The surface this binder covers has three parts: the target's N-terminal segment, an extended loop, and one face of the C-terminal helix, where nonpolar side chains mix with polar ones. The target is an alkyl hydroperoxide reductase subunit C/thiol specific antioxidant domain-containing protein from Roseivirga echinicomitans, and the binder is a helical miniprotein of 93 residues. All structures and binding effects here come from computational prediction, not from experiment.

Target sequence: MFFEQKTNSSILNVKDSLESVDHKIRFDSLLRAHNELAILRINDSNCGLCIEVELEEILSFKTKLGTNQIAVFATFKSERNLKLMTNGLSGSGIPIFTIDYGELKLPVDEVNAPYYFTINSNHIVNHTFVPIRGIKPLNESYFNAISHVFSSQSK

Starting binder: MTPFDIAELLVEKAKEEGIKLSREDLIVAGNIAWLASIVQELYERGAKEDAKIAQEDVLKAAKEAIEMKEDKDVKKLMFERLEEIKELLDAQN

This is the structural model for those sequences.
Amino acid sequence: MFFEQKTNSSILNVKDSLESVDHKIRFDSLLRAHNELAILRINDSNCGLCIEVELEEILSFKTKLGTNQIAVFATFKSERNLKLMTNGLSGSGIPIFTIDYGELKLPVDEVNAPYYFTINSNHIVNHTFVPIRGIKPLNESYFNAISHVFSSQSK
Amino acid sequence: MTPFDIAELLVEKAKEEGIKLSREDLIVAGNIAWLASIVQELYERGAKEDAKIAQEDVLKAAKEAIEMKEDKDVKKLMFERLEEIKELLDAQN
């Protein structure tokens, strides 16, 4: 059984009050505006180099999407460490939401690595993807495929 | 038959042939299966031009990822599954 298959169709319980770390964006408002979002999920137990790679890659992903249909969900014990780790996203327009420990529990969490998924307005998780550092063609293909999914929704 | 049924066939074939699959091998197989599922989703929505472009991109990326592997037996099994995925996607076009 593949973790992605087990993770998809999960319903994610996200607080009504969830707000980005810079206090500029509410998650419910962002989801309502776009109907579906691509999420990079990071956790402070993940490999730090792996997190850094994906935070760089998410900037490229935002460019391919052409919209603000992208966010980061982060679970870090230290707000200071989260700010330091995500400093490269400052000014990018990519919102970062803090998820409390234990609040987000998906089967894919067992890989203990950064991963992507989409979440729709019904809070249903889909399109789960675990990037492997050094296998860039699959990461790029995922970004392209999701951009096609989002583009097909607006047609 | 779904792309994940084909990914499960990888596991079954590896077991039958005494070939060990690493954790990375399983993650790569799952990623390829999910990319293929996204292409199927595009076809099912009637977004055929998006689906065709995505399919070409997915199959190329999958081939490149499999070619990077060192174990010849694993590569052979994974290329066989990729051909099955290609046939599955071609049938939806």
């Amino acid at each position: 059984m593949f973790f992605e298959q087990k993770t998809n169709s999960s319903i994610l319980n996200v607080k009504d009050s969830l707000e980005s770390v810079d206090h500029k964006i509410r998650f419910d408002s962002l989801l309502r505006a776009h109907n579906e979002l691509a999420i990079l999920r990071i956790n402070d137990s993940n490999c730090g180099l792996c997190i850094e790679v994906e935070l760089e890659e998410i900037l490229s992903f935002k460019t391919k999407l052409g919209t603000n249909q992208i966010a980061v969900f982060a679970t870090f014990k230290s707000e200071r460490n989260l700010k330091l780790m995500t400093n490269g996203l400052s000014g990018s327009g990519i919102p970062i939401f803090t998820i409390d420990y234990g609040e987000l529990k998906l089967p894919v969490d067992e890989v203990n690595a950064p991963y992507y998924f989409t979440i729709n307005s019904n809070h249903i998780v889909n399109h789960t993807f675990v990037p492997i550092r050094g296998i860039k063609p699959l990461n790029e293909s995922y970004f392209n495929a999701i951009s096609h999914v989002f583009s097909s929704q607006s047609k | 038959m779904t792309p994940f049924d084909i990914a499960e066939l990888l596991v079954e074939k590896a077991k039958e042939e005494g070939i060990k699959l690493s954790r990375e091998d399983l993650i790569v197989a799952g990623n390829i299966a999910w990319l293929a599922s996204i292409v199927q989703e595009l076809y099912e929505r009637g977004a055929k031009e998006d689906a065709k472009i995505a399919q070409e991109d997915v199959l190329k990326a999958a081939k490149e990822a499999i070619e990077m592997k060192e174990d010849k037996d694993v590569k052979k099994l994974m290329f066989e599954r990729l051909e099955e995925i290609k046939e599955l996607l071609d049938a939806q076009n």

At the outset, binder helix 1 rests on target F2 and Q5. Helix 2 runs along the target's H127 to I132 loop and onto its C-terminal helix, which helix 3 follows from P137 to H148. Each mutant is built on the best design so far, the incumbent, and compared with it. Edits always refer to the binder.

The first mutant combines E8→I with E41→K and is predicted to be damaging. Isoleucine at position 8 loses most of the glutamate's contact with target F2. Lysine at 41 keeps both the hydrogen bond and the packing with target H127, although it reverses the charge. Either edit could be responsible, and neither is kept.

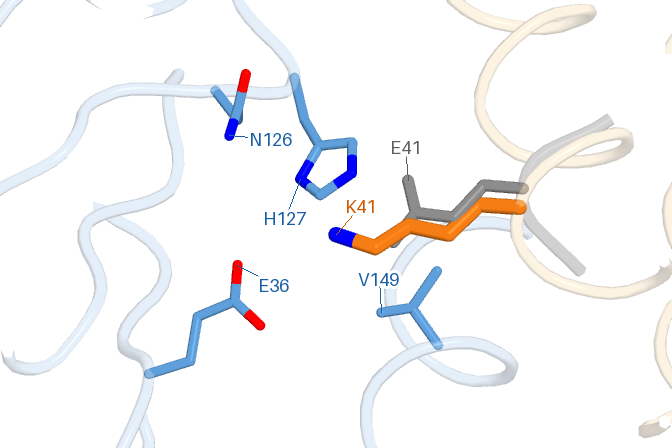
E41→K beside target H127, N126, V149 and E36, with the old side chain gray, the new one orange and target residues blue. Each close-up shows one of several predicted models, with close polar atoms joined by dashes; the description keeps to bonds found in a majority of the models.

V11→T with L35→A is predicted to be severely damaging. Position 11 has no stable target contact in either form. Binder L35, in helix 2, lies against target S141 and Y142, whereas alanine only grazes S141, and binder D57 also loses its hydrogen bond to that serine. Shortening the leucine probably leaves a hollow in the middle of the interface.

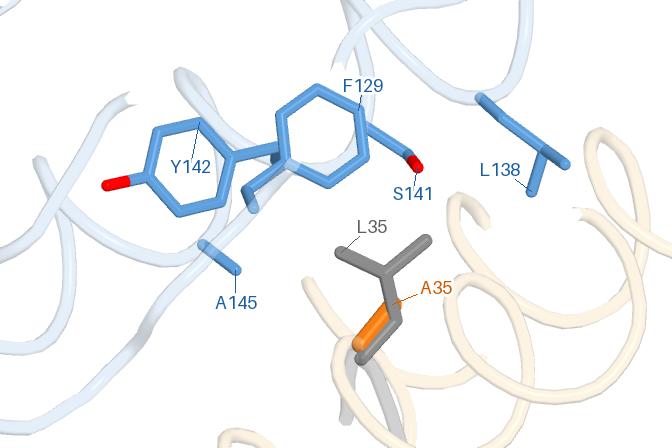
L35→A with target F129, L138, S141, Y142 and A145.

Together, E24→F, E41→D and D57→Y are predicted to be damaging. Phenylalanine at 24 extends the contact from target I132 to I135. The shorter aspartate at 41 still hydrogen-bonds to target H127 but no longer packs against it. Tyrosine at 57 trades hydrogen bonds to target S141 and N144 for simple contact with N144, a loss that may outweigh the added nonpolar surface.

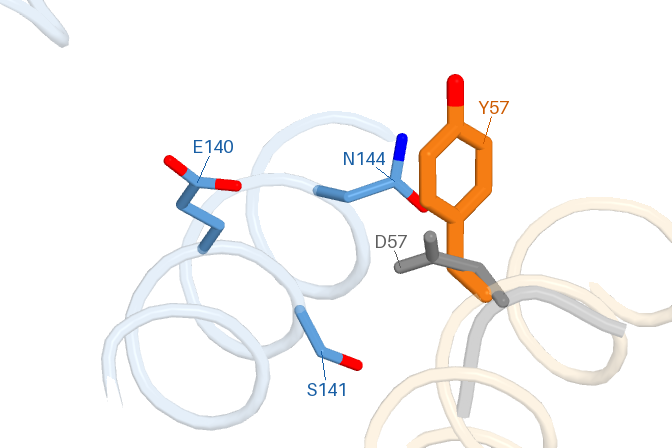
D57→Y with target E140, S141 and N144.

Severe damage is predicted for the mutant carrying A7→G, L35→F and A47→D. Phenylalanine at 35 adds target F129 and L138 to the leucine's partners, and aspartate at 47 gains a hydrogen bond to target S152. However, glycine at 7 nearly loses target F2, and binder E8, I38 and E41 each give up a packing contact. The ring may crowd its neighbours, or glycine may loosen helix 1.

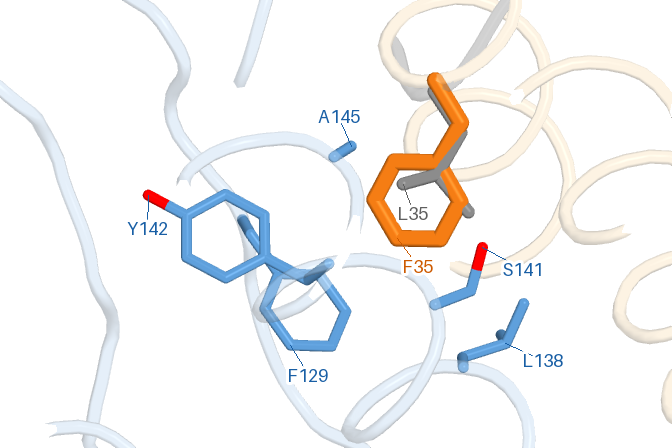
L35→F with target F129, L138, S141, Y142 and A145.

The combination of I38→T, E41→D and A62→G is predicted to be damaging. Binder I38 bridges target H127, Y142 and A145, while the smaller, polar threonine holds only H127. Aspartate at 41 now scarcely reaches that histidine, and position 62 stays marginal to target L138. Thinner packing from helix 2 is a plausible cause, as is the helix-weakening glycine.

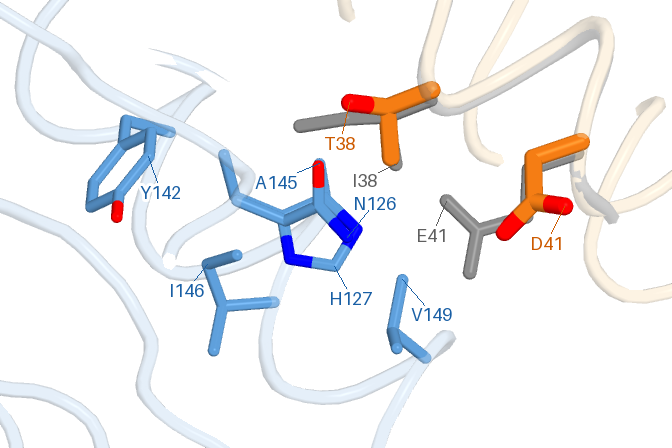
I38→T and E41→D with target H127, Y142, A145 and I146.

N31→I, L35→A and D57→Y make a mutant predicted to be severely damaging. No reliable bound arrangement emerges, so only the old contacts can inform us. Binder N31 packs against target F129 and hydrogen-bonds to the backbone of V130, which an isoleucine side chain cannot do. The other edits remove the leucine over target Y142 and the aspartate bonded to S141 and N144, so three anchors are probably disturbed at once.

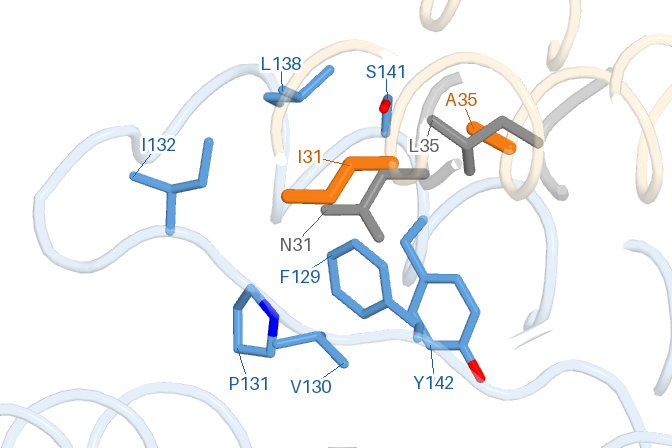
N31→I and L35→A with target F129, V130, S141 and Y142.

Pairing L10→I with E24→K is predicted to be advantageous, and both edits enter the incumbent. Position 10 remains away from the interface, and lysine at 24 touches target I132 less than glutamate did. Binder L35 picks up target L138 while binder A7 loses target F2. These contacts do not explain the gain.

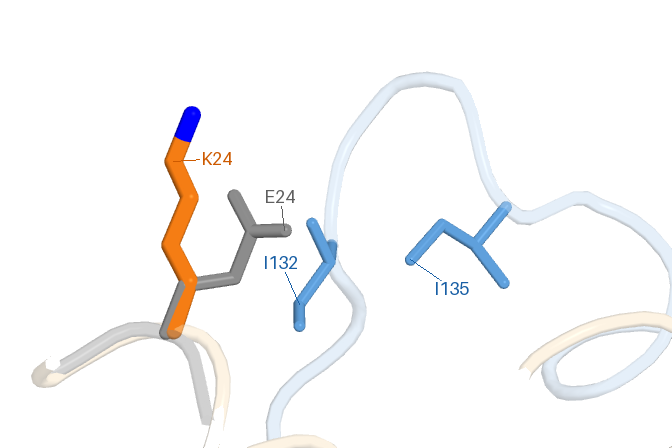
E24→K with target I132 and I135.

For F4→L with A54→R, the predicted effect is severely damaging. Leucine at 4 keeps target Q5 but loses F2. Arginine at 54 spreads from target H148 onto N144 and A145, yet its neighbours in helix 3 suffer: D50 loses its hydrogen bond to H148, I53 its packing there, and D57 its hydrogen bond to N144. The long, charged side chain may disrupt this polar arrangement.

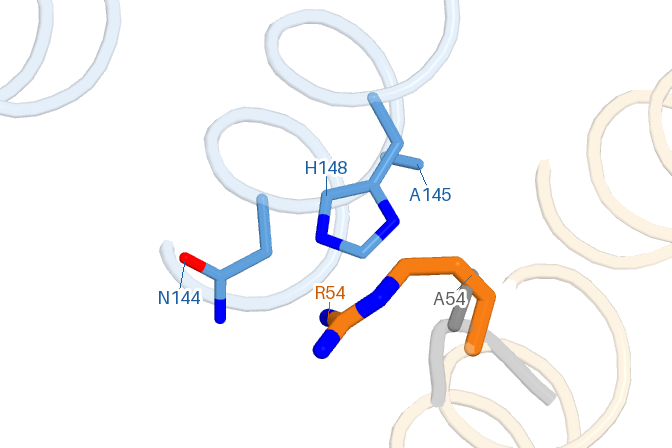
A54→R with target N144, A145 and H148.

F4→L returns alongside R45→K, and this mutant is predicted to be advantageous, becoming the incumbent. The leucine rests on target M1 in place of F2 and Q5. Lysine at 45, like the arginine before it, only brushes target V149, S152 and Q153. The contacts offer no clear reason for the improvement, but the result points to A54→R as the likelier problem in the previous mutant.

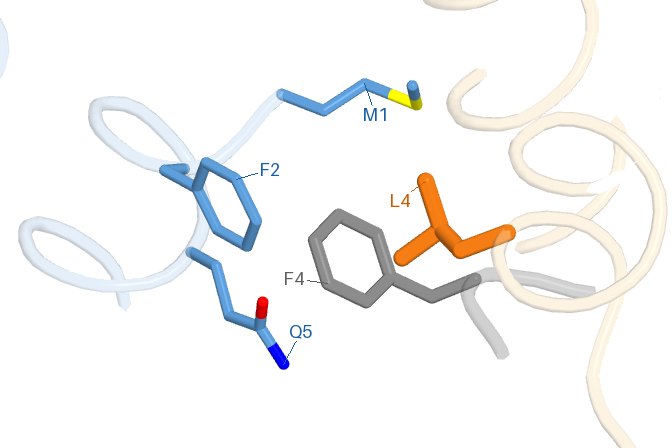
F4→L with target M1, F2 and Q5.

Three edits in helix 3, D57→A, A61→L and A65→V, are predicted to be severely damaging, and the binder can no longer be placed with confidence. Alanine at 57 cannot make the side-chain hydrogen bonds to target S141 and N144. Binder A61 and A65 lie against target P137 and L138 respectively, so larger side chains may hold the helices apart. These effects cannot be separated.

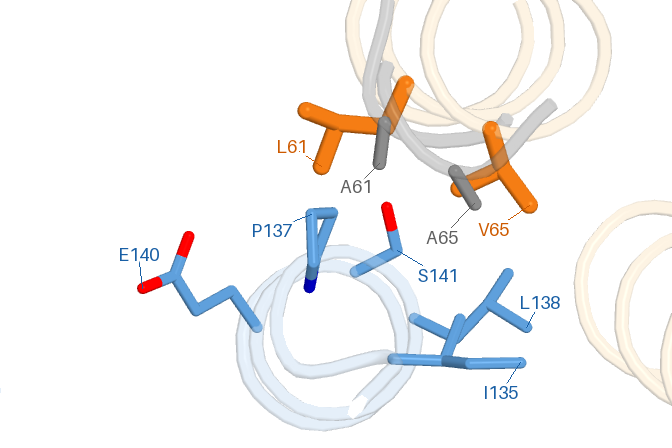
A61→L and A65→V with target I135, P137, L138 and S141.

The mutant with L4→Y and D50→E is predicted to be damaging. Tyrosine at 4 contacts target Q5 instead of M1. Glutamate at 50 still lies against target H148 but loses the hydrogen bond, and binder A54 also parts from that histidine. Despite some new packing elsewhere, the extra methylene may leave the carboxylate poorly placed.

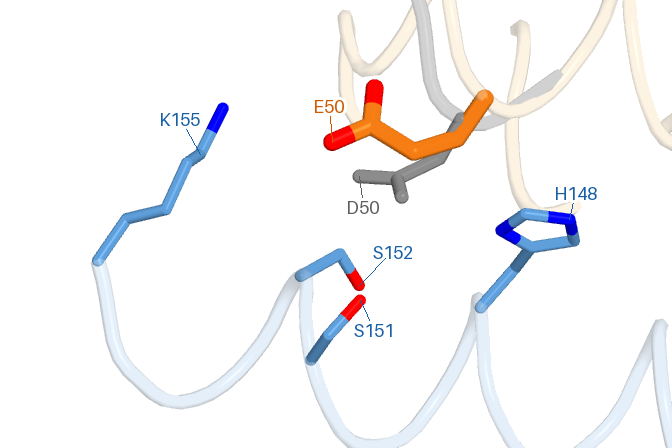
D50→E with target H148, S151, S152 and K155.

An advantageous effect is predicted for L4→F, W34→T and E56→K, and all three are carried forward. The restored phenylalanine covers target F2, E4 and Q5. Binder W34 had leaned on target M1, E4 and Q5, whereas threonine meets H127 and hydrogen-bonds to the backbone of T128. Position 56 makes no lasting contact. Binder L26 and I27 also gain target F2 and V111 respectively, though a few other contacts lapse. A small hydroxyl side chain plausibly suits the loop's exposed backbone while freeing the N-terminal segment for F4.

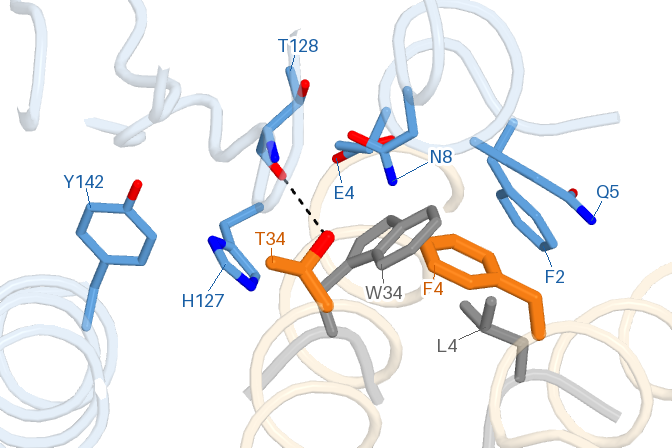
W34→T and L4→F with target F2, E4, Q5, H127 and T128.

E8→K with V58→I is predicted to be tolerated, with no real change, so the incumbent stands. Lysine at 8 gives up most of the contact with target F2, and position 58 only skims target S141 with either side chain. Close packing from position 8 therefore appears dispensable in this design.

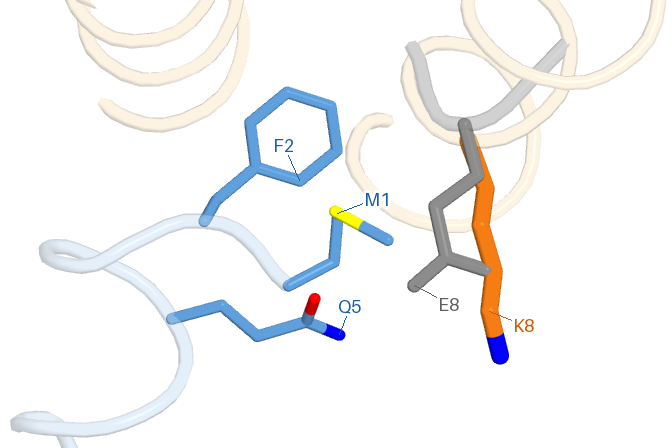
E8→K with target M1, F2 and Q5.

Predictions have I38→V with E64→A as tolerated, though not worth adopting. Valine at 38 retains target H127 and A145 but loses Y142 and I146, suggesting that a slightly smaller nonpolar side chain can suffice. Alanine at 64 still meets target P137, so that contact does not seem to need the carboxylate.

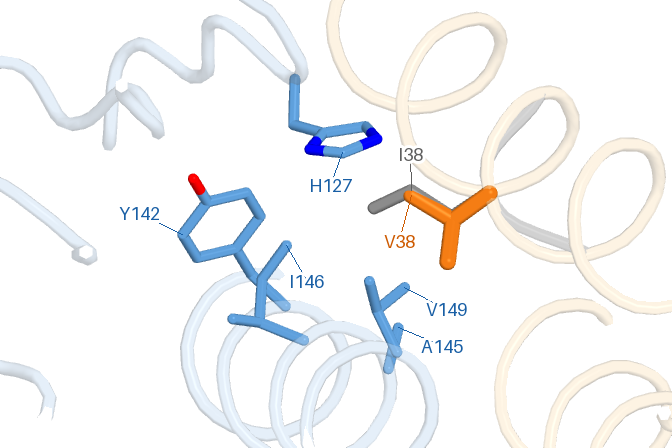
I38→V with target H127, Y142, A145 and I146.

The pair I38→L and A54→I is predicted to be tolerated, leaving the incumbent in place. Leucine keeps all the isoleucine's partners and adds target V149. Isoleucine at 54 reaches target N144, A145 and H148, as arginine did, and binder I53 again loses H148. This time the neighbouring hydrogen bonds survive, so arginine's length or charge may have mattered more than added bulk alone.

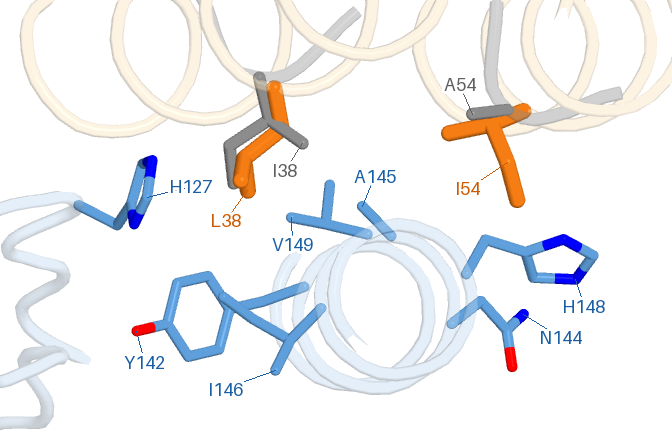
I38→L and A54→I with target Y142, N144, A145, H148 and V149.

When I38→L is combined with K86→E, the edits are predicted to be tolerated and are not retained. Leucine again adds target V149, and binder T34 gains target Y142, while position 86 in helix 4 stays off the interface. The wider contact brings no evident benefit, perhaps because isoleucine already fills this patch adequately.

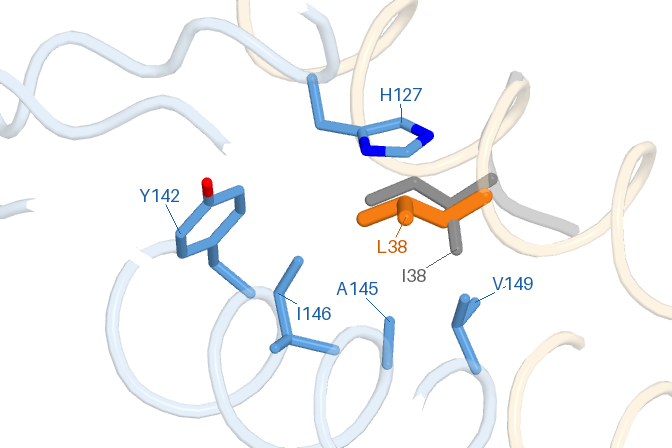
I38→L with target H127, Y142, A145, I146 and V149.

Taken together, I38→V, D57→E and A62→K are predicted to be damaging. Valine, tolerated earlier, touches target H127, A145 and V149. Glutamate at 57 keeps the hydrogen bonds to target S141 and N144 and packs against both, while lysine at 62 loses a faint contact with L138. Binder I32, A54 and A61 lose target L138, H148 and P137 respectively. Either longer side chain could be shifting helix 3.

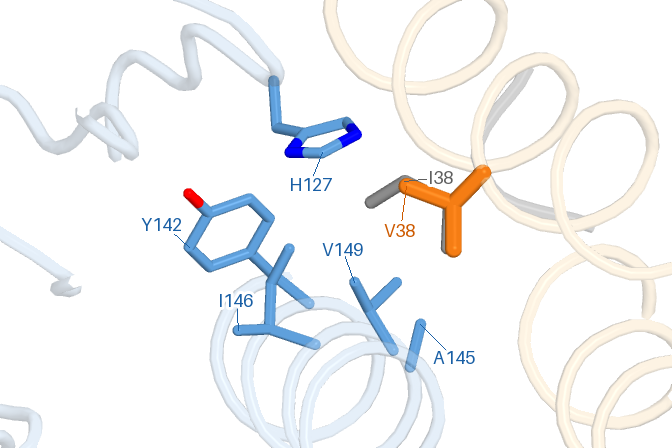
I38→V with target H127, Y142, A145, I146 and V149.

L26→Y, N31→S and D57→Q are predicted to be tolerated as a group, and the incumbent is unchanged. Tyrosine at 26 makes little contact with target F2. Serine at 31 preserves the packing on target F129 and the hydrogen bond to the V130 backbone. Glutamine at 57 bonds to target N144 but not S141. Both polar positions thus keep a hydrogen bond, which may be enough.

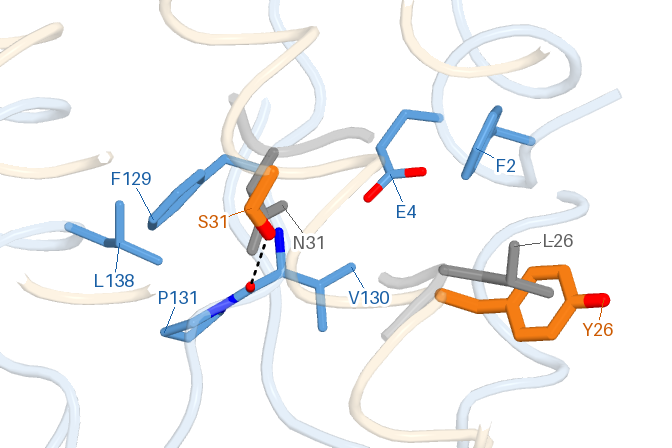
N31→S and L26→Y with target F2, E4, F129 and V130.

The best design overall is the incumbent established by L4→F, W34→T and E56→K. It differs from the start by L10→I, E24→K, W34→T, R45→K and E56→K, with F4 back in its original form. Its modelled interface is confident, and it is predicted to bind far better than the starting design.

Final binder: MTPFDIAELIVEKAKEEGIKLSRKDLIVAGNIATLASIVQELYEKGAKEDAKIAQKDVLKAAKEAIEMKEDKDVKKLMFERLEEIKELLDAQN

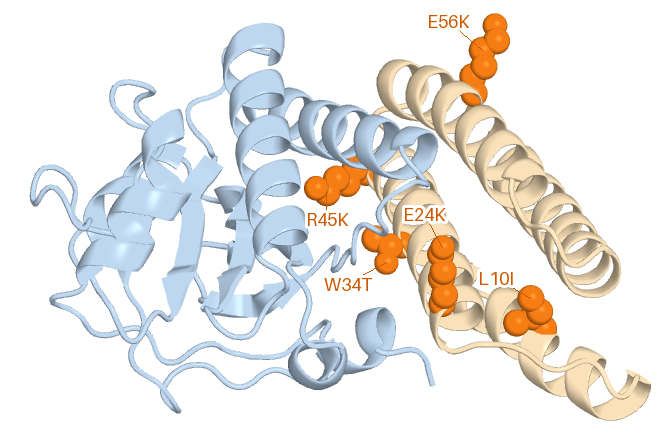
The final complex, with the target pale blue, the binder pale orange and side chains that differ from the start as orange spheres.

For this target, the predictions favor a nonpolar centre on binder helix 2 with well-placed polar groups around it. Leucine at 35 covers target F129, S141 and Y142, and every mutant replacing it with alanine or phenylalanine fares much worse. Position 38 suits isoleucine, leucine or valine near target H127 and A145. Along the target loop, compact hydrogen-bonding side chains are favored: asparagine or serine at 31 for the V130 backbone, and threonine at 34 for the T128 backbone. Glutamate at 41 adds a bond to target H127, while phenylalanine at 4 covers the target's N-terminal segment in the best design.

On helix 3, the predictions favor aspartate at 50 for target H148, aspartate or glutamine at 57 for N144, and alanines at 61 and 65 against P137 and L138. They argue against arginine at 54, bulkier residues at 61 and 65, new glycines in the helices, and stripping the hydrogen bonds from 31, 50 or 57. Since every mutant carries several edits, these preferences are inferences. A side chain that gains contacts is a poor bargain if its neighbours lose theirs.